Researcher: The target, an AraC effector-binding domain-containing protein, offers aliphatic and aromatic surfaces interspersed with acidic side chains. How does a 65-residue minibinder cover the greasy parts while accommodating those charges?

Target: MPRMSNVELLRQREQPILCIKVKTNLGELPSIIGRSFARMAAYLKELGEQMTDVPFVAFPDYENMDEDNMLIQIGFPVSKKLPEKEDIKPDVIPEGKIAFCMYRGSYAELMPVYEDMIKWIKENGFESAGISYEYYYNGIEYPESEYLTKIVIALK

Starting binder: MKKEDTIKVIEKMIKAVKEQYGDEAPAVLKDLEKLLEQVKKSDSDMSPGAVYPTLAPILAQMFLQ

The two are predicted to dock like this:
């Protein structure tokens, strides 16, 4: 049975990342996601560097997404600013207030978690900055009922 | 997003995955069909900030190793 933690408030620290940030559409989404993860993993290996946390996908303007206009950021947390290569660029996750929760379960059942978080933020008197992050702590080596995902929504 | 629009988005994604991967992505298609079934049973509209981010891990799952 899928489980969602309480929504928690935190001030996150600035986090260096390596990322591909792209405006895309629904039809291209499958290939962009797969190729971006593979390319960034290969580049980290080329540099002799490693992620300091798990990979993530961010939606820097999630309130304004539609099937023709999807801004996404695919990223790897790293220990320091790294050199750019083509569309792979150094960036940071900024310091600031966030709401987050942990979710255990199938990715197919994740949508209500987002709805619950968005509702929780409004009901508790906060305002979303319109940016969300999903962090993927394990993968297909586990049963899908045990997939572990952290969802973060940046606050104003 | 109206429920009907969310259904159309998921159906378009299923079509795109089938066209791009054929039989090579059965876990992705299984999860998209499960998501579609869950949305059809829902009686509420959904925000774009819930709909589109849900697609990312489904599409990424075979690359998250």
């Amino acid at each position: 049975m899928p489980r969602m933690s309480n929504v928690e408030l935190l001030r996150q620290r600035e986090q260096p990342i390596l990322c591909i940030k792209v405006k895309t559409n629904l039809g291209e989404l499958p290939s962009i996601i797969g190729r971006s993860f593979a390319r960034m993993a290969a580049y980290l290996k080329e540099l002799g560097e490693q992620m300091t946390d798990v990979p993530f996908v961010a939606f820097p303007d999630y309130e304004n997404m539609d099937e023709d206009n999807m801004l996404i950021q695919i990223g790897f947390p790293v220990s320091k600013k790294l050199p750019e290569k083509e569309d792979i660029k150094p960036d940071v996750i900024p310091e600031g207030k966030i709401a987050f929760c942990m979710y255990r379960g199938s990715y197919a059942e994740l949508m209500p978690v987002y709805e619950d978080m968005i509702k929780w933020i409004k009901e508790n008197g906060f305002e979303s900055a319109g940016i969300s992050y999903e962090y993927y702590y394990n993968g297909i080596e586990y049963p899908e009922s045990e997939y572990l995902t952290k969802i973060v929504i940046a606050l104003k | 997003m109206k429920k009907e629009d969310t259904i159309k988005v998921i159906e378009k994604m299923i079509k795109a995955v089938k066209e791009q991967y054929g039989d090579e992505a059965p876990a992705v298609l299984k999860d998209l069909e499960k998501l579609l079934e869950q949305v059809k049973k829902s009686d509420s509209d959904m925000s774009p900030g819930a709909v589109y981010p849900t697609l990312a891990p489904i599409l990424a799952q075979m690359f998250l190793q």

Modeller: Its third helix lies against target Phe59, Tyr107 and Tyr114, its first against Leu26, and its second against Met111. All structures and binding outcomes here are computed, not measured.

Researcher: The first round is D31S/P53I. Binder Asp31 sits near the like-charged target Glu144, and binder Pro53 contacts target Phe59, Met65 and Tyr114. Does this favour or disfavour binding?

Modeller: It is predicted to do neither, so the start remains the running best. Ile53 trades target Met65 for Tyr62 and Glu134. Ser31 removes the repulsion, but contacts lost elsewhere may offset that.

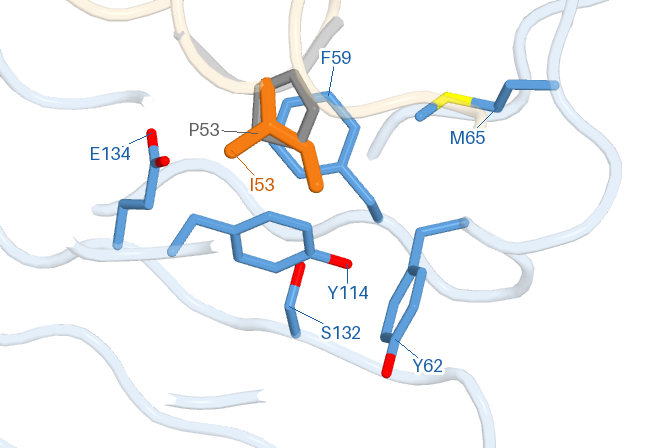
P53I, old side chain gray and new orange, with target residues including Phe59, Tyr62 and Tyr114 in blue. Only one of the repeated predictions is pictured each time, with dashes for its possible hydrogen bonds; the text counts only contacts that most of the models share.

Researcher: In M46R/Y52R, binder Met46 starts against target Met111. Binder Tyr52 lies on target Met65, Asp66, Glu67 and Met70, hydrogen-bonding to the Glu67 backbone. Is binding better afterwards?

Modeller: No, it is predicted to be far worse, with no reliable placement of the binder. Arginine may suit these methionine-lined surfaces poorly, though either replacement could be responsible.

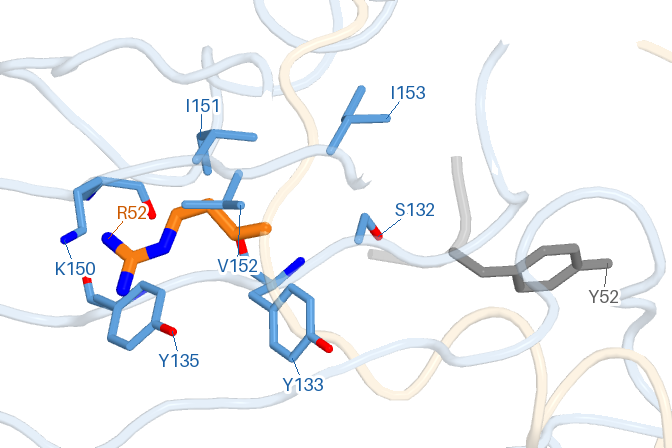
Y52R laid onto the earlier pose, near target Tyr133, Tyr135 and Lys150.

Researcher: Y52E/Q65H replaces that tyrosine and binder Gln65, which grazes target Gly139, Ile140 and Glu141. Would it improve, impair or maintain binding?

Modeller: It likely impairs it greatly, and the modelled pose is uncertain. Glu52 would lack the ring and bring negative charge toward target Asp66 and Glu67.

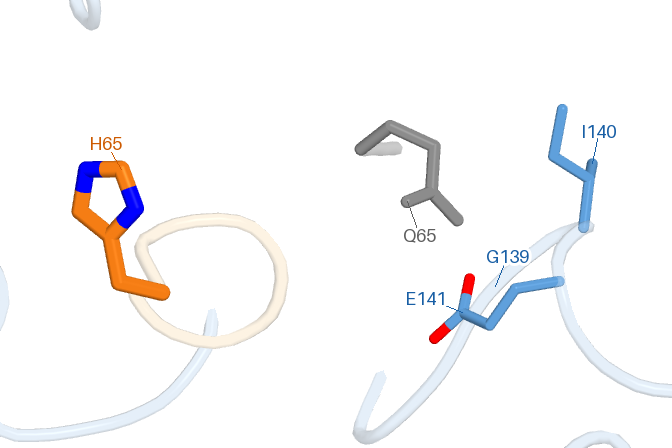
Q65H laid onto the earlier pose, beside target Gly139, Ile140 and Glu141.

Researcher: With L35F/F63Y, binder Leu35 starts on target Ala108 and Met111, and binder Phe63 on target Gly34. Favourable or unfavourable?

Modeller: Favourable in the prediction, and this becomes the running best. Phe35 keeps both partners, while Tyr63 adds target Phe37. The larger side chains may fill the interface better, but their contributions are not separated.

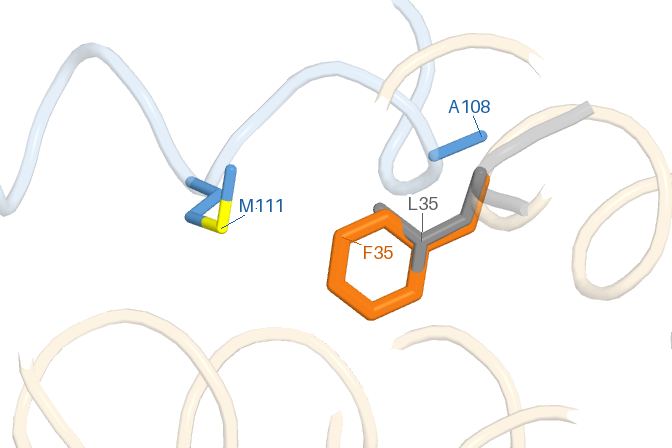
L35F beside target Ala108 and Met111.

Researcher: Y52N/L64F changes binder Tyr52, on the target's Met65–Met70 stretch, and binder Leu64, against target Phe37, Tyr107 and Tyr136. Is binding better?

Modeller: No, predicted binding is far worse, without a trustworthy pose. Losing the ring at 52 is a common thread, although Phe64 might also crowd its neighbours.

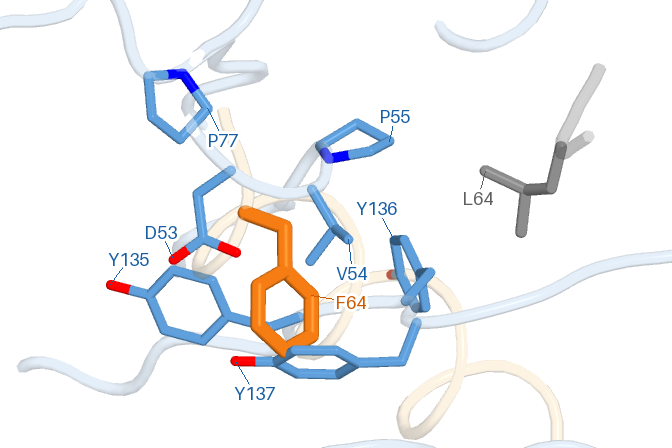
L64F laid onto the earlier pose, near target Pro55, Tyr135 and Tyr136.

Researcher: D45N/Q65A alters binder loop residues that merely brush target Glu115 and Glu141, respectively. What is your estimate?

Modeller: It likely maintains binding and is not kept. Asn45 stays peripheral and Ala65 meets target Ile140, so these side chains probably contribute little.

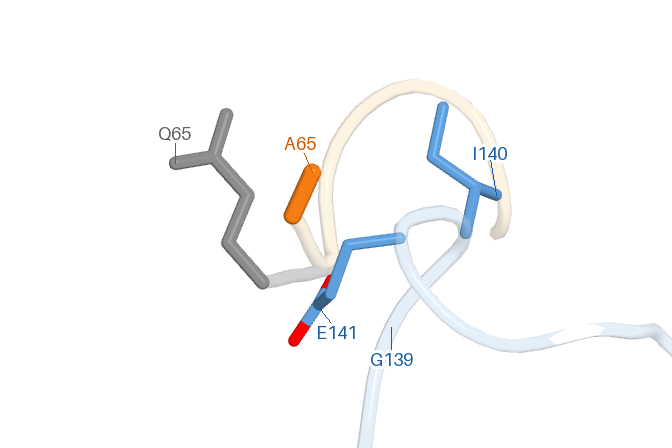
Q65A beside target Gly139, Ile140 and Glu141.

Researcher: For V51I/L64I, binder Val51 hardly reaches target Met111, while binder Leu64 sits among target Phe37, Tyr107 and Tyr136. Does it favour binding?

Modeller: It disfavours predicted binding. Ile51 gains Met111, but Ile64 leaves the aromatic cluster for target Ile140, and the first helix loses contacts with target Leu26 and Leu29. Branching close to the backbone may shift the fit.

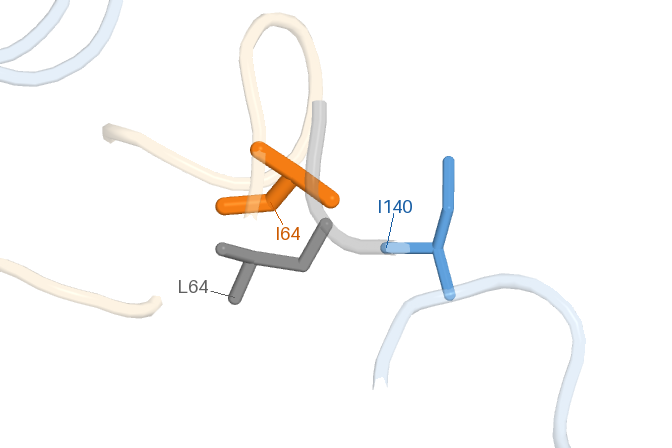
L64I with the old binder laid onto the new pose, beside target Ile140.

Researcher: In K34E/Y63W, binder Lys34 starts with salt bridges to target Glu109 and Glu144, and binder Tyr63 rests on target Gly34 and Phe37. Better or not?

Modeller: Not better; the prediction is essentially unchanged. Trp63 keeps both partners, while Glu34 loses the bridges and faces the negative Glu144. Those bridges may be worth little, as is common where water competes.

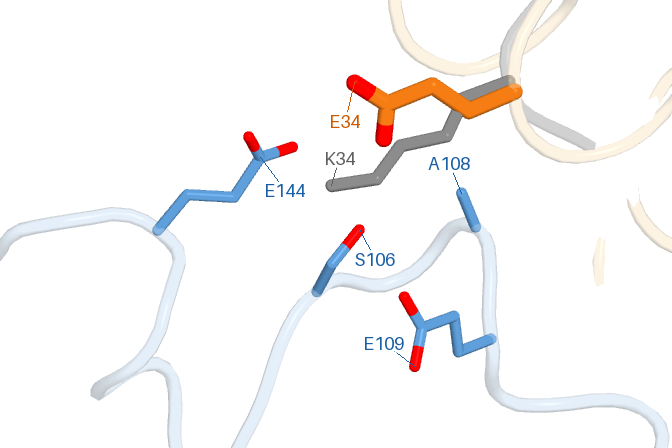
K34E near target Glu109 and Glu144.

Researcher: D31S/Y63F changes binder Asp31, on target Ala108 near Glu144, and binder Tyr63, on target Gly34 and Phe37. What do you expect?

Modeller: Binding is likely maintained, leaving the running best in place. Ser31 barely reaches the target, and Phe63 loses target Phe37. This hints that Phe35 mattered more in the earlier gain, though Ser31 could mask a loss.

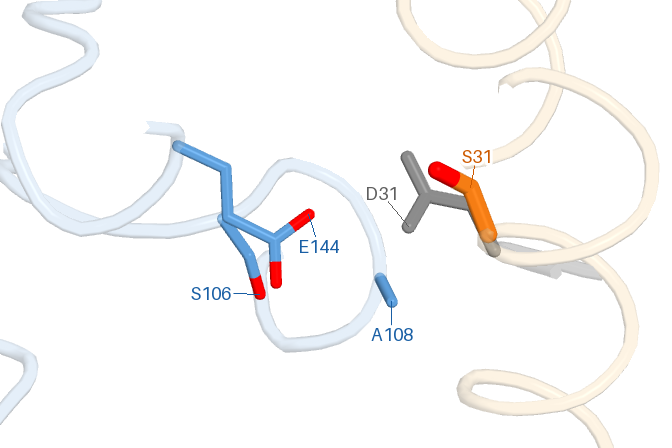
D31S near target Ser106, Ala108 and Glu144.

Researcher: L59R/Q61M replaces binder Leu59, against target Leu29, Pro30 and Ile33, and binder Gln61, against target Tyr107. Favourable or not?

Modeller: It strongly disfavours predicted binding, and no dependable pose emerges. Burying arginine's charge in that nonpolar patch is the likelier cause.

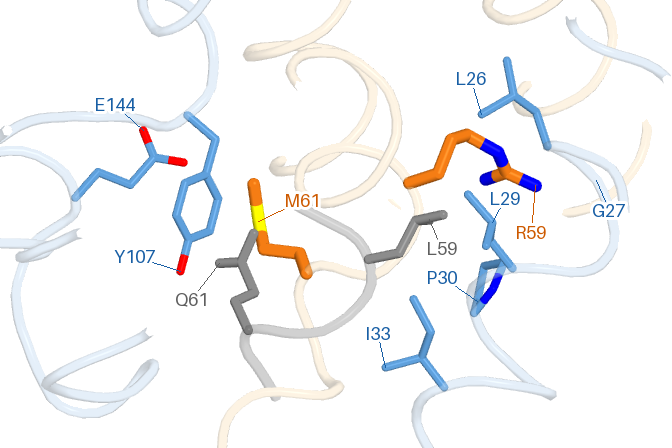
L59R/Q61M with target Leu29, Pro30, Ile33 and Tyr107.

Researcher: With M13F/Q61F, binder Met13 starts on target Leu26, Leu29 and Pro30, and binder Gln61 on target Tyr107. Is binding better?

Modeller: No, the prediction is far worse. Phe13 keeps its partners and Phe61 adds target Gly139, Ile140 and Tyr147. However, binder Gln20 loses its hydrogen bond to the target Gly27 backbone, and binder Leu59 loses target Leu29. The rings may displace neighbours, but the contacts hardly explain so large a drop.

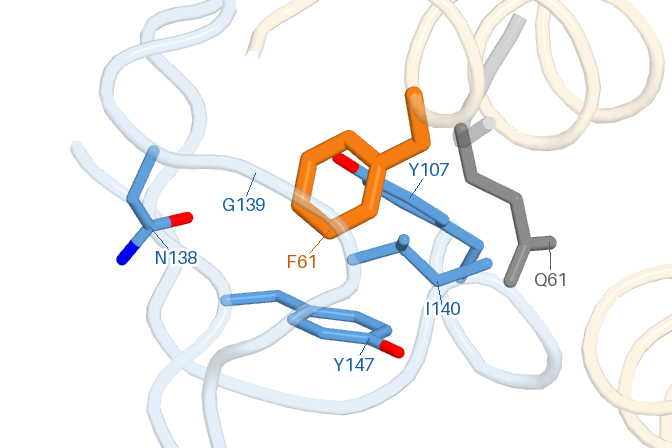
Q61F among target Tyr107, Ile140 and Tyr147.

Researcher: K34R/Y63F revisits binder Lys34, paired with target Glu109 and Glu144, and binder Tyr63, on target Gly34 and Phe37. Your estimate?

Modeller: It likely maintains binding, so nothing carries forward. Arg34 keeps both bridges and hydrogen-bonds to target Ser106, while Phe63 loses Phe37. Both positions seem tolerant.

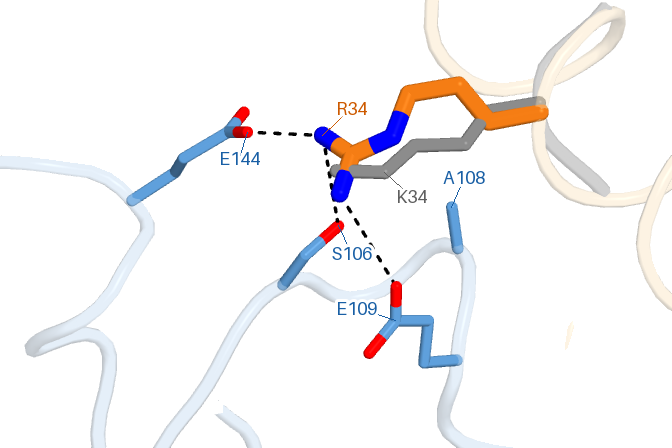
K34R near target Ser106, Glu109 and Glu144.

Researcher: In A56V/P57A, binder Ala56 only skims target Ile33, Val57, Phe59, Glu134 and Tyr136. Binder Pro57 contacts target Tyr107, Glu134 and Tyr136. Does the pair favour binding?

Modeller: It favours predicted binding and joins L35F/F63Y in the running best. Val56 nestles against target Leu29, Ile33, Val57 and Phe59, apparently filling spare room. Ala57 keeps Tyr107 and, having the backbone NH that proline lacks, can donate the new hydrogen bond to Glu134. Either or both could explain the gain.

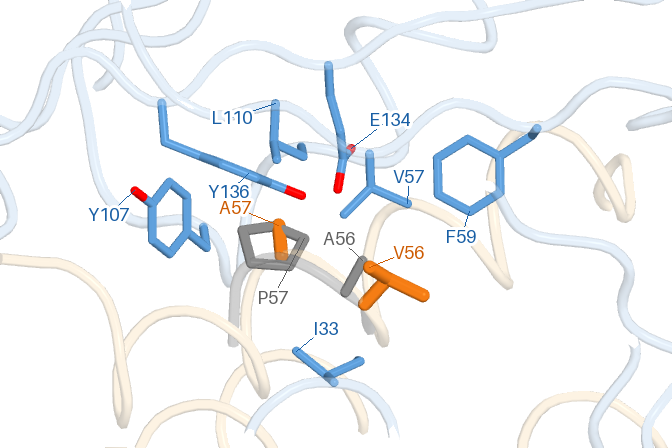
A56V/P57A with target Ile33, Val57, Phe59, Tyr107 and Glu134.

Researcher: K8R/Q61L changes binder Lys8, which has no stable partner, and binder Gln61, on target Tyr107. Is binding better?

Modeller: Not better; it is predicted to be about equal. Arg8 forms a salt bridge with target Glu67, and Leu61 adds target Tyr147. These contacts may be too exposed to help.

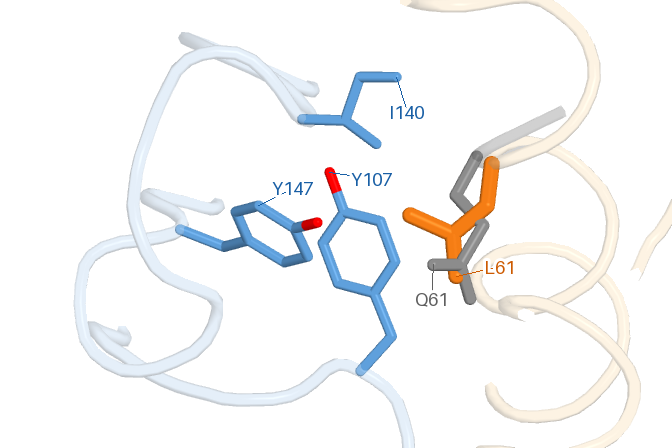
Q61L near target Tyr107, Ile140 and Tyr147.

Researcher: Q38V/Q61L pairs that replacement of Gln61, on target Tyr107, with one at binder Gln38, which lacks lasting contacts. Improved, impaired or maintained?

Modeller: Likely maintained, and again not kept. Val38 only grazes the target around Met111, and Leu61 again reaches Tyr147. Extra nonpolar surface here seems to offer little.

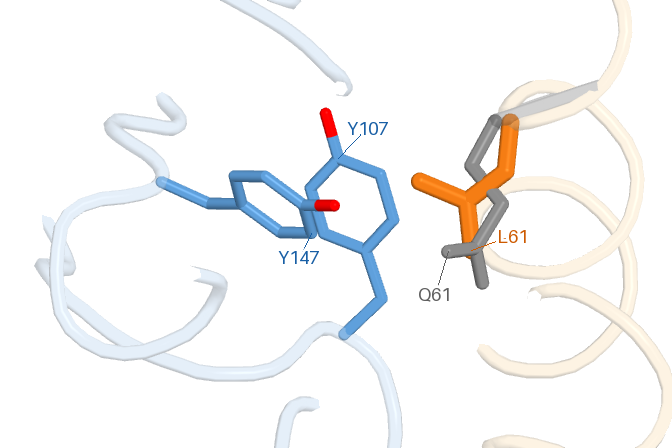
Q61L beside target Tyr107 and Tyr147.

Researcher: For S42E/Y52F, binder Ser42 has no regular partner, and binder Tyr52 covers the target's Met65–Met70 stretch, bonding to the Glu67 backbone. Favourable or unfavourable?

Modeller: Neither, by the prediction. Glu42 touches target Met111, and Phe52 retains all the packing without the hydrogen bond. Given the arginine, glutamate and asparagine variants, the ring appears to matter more than its hydroxyl.

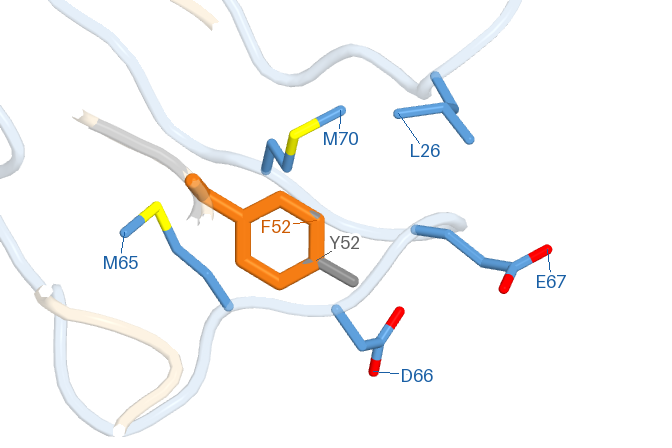
Y52F against target Met65, Asp66, Glu67 and Met70.

Researcher: K8R/K34Q replaces the unpartnered binder Lys8 and binder Lys34, which touches target Ala108 and bridges to Glu144. Better or not?

Modeller: Not better; predicted binding holds level. Arg8 only brushes target Glu67, and Gln34 gives up the bridge, again suggesting that charge at 34 is dispensable.

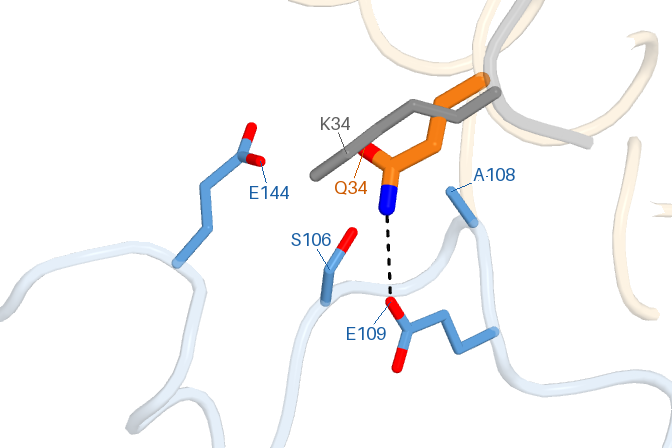
K34Q near target Ser106, Ala108 and Glu144.

Researcher: Which design comes out best overall?

Modeller: The one carrying L35F/A56V/P57A/F63Y, with a confidently modelled interface and better predicted binding than the start.

Final binder: MKKEDTIKVIEKMIKAVKEQYGDEAPAVLKDLEKFLEQVKKSDSDMSPGAVYPTLVAILAQMYLQ

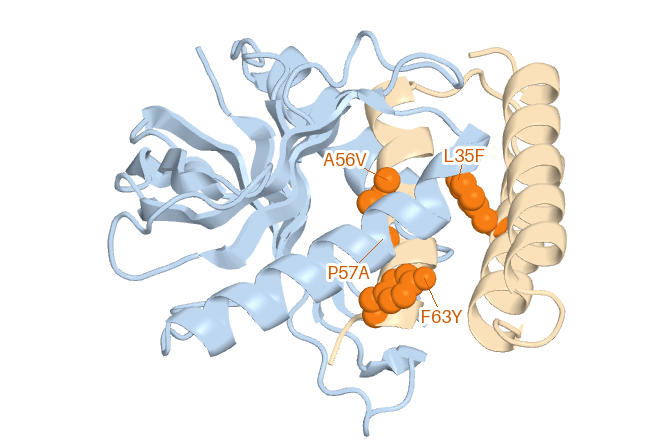
The final complex, target pale blue and binder pale orange, with side chains that differ from the start as orange spheres.

Researcher: What does this target want from a binder?

Modeller: The predictions favour a closely fitted nonpolar third helix. That means an aromatic ring at binder 52, valine at 56 against target Ile33 and Phe59, and alanine at 57 with its backbone free to bond to target Glu134. They also favour keeping Leu59 against target Pro30 and Leu64 in the aromatic cluster. Binder Met13 covers target Leu26 and Phe35 covers target Met111, while 63 accepts any of the three aromatics tried.

They weigh against charged or small polar residues at 52, arginine at 59, isoleucines at 51 and 64 together, and phenylalanines at 13 and 61 together. Changing charges at 8, 31, 34 or 45 brings no predicted gain. Because the replacements all come in pairs, each single-position preference remains an inference.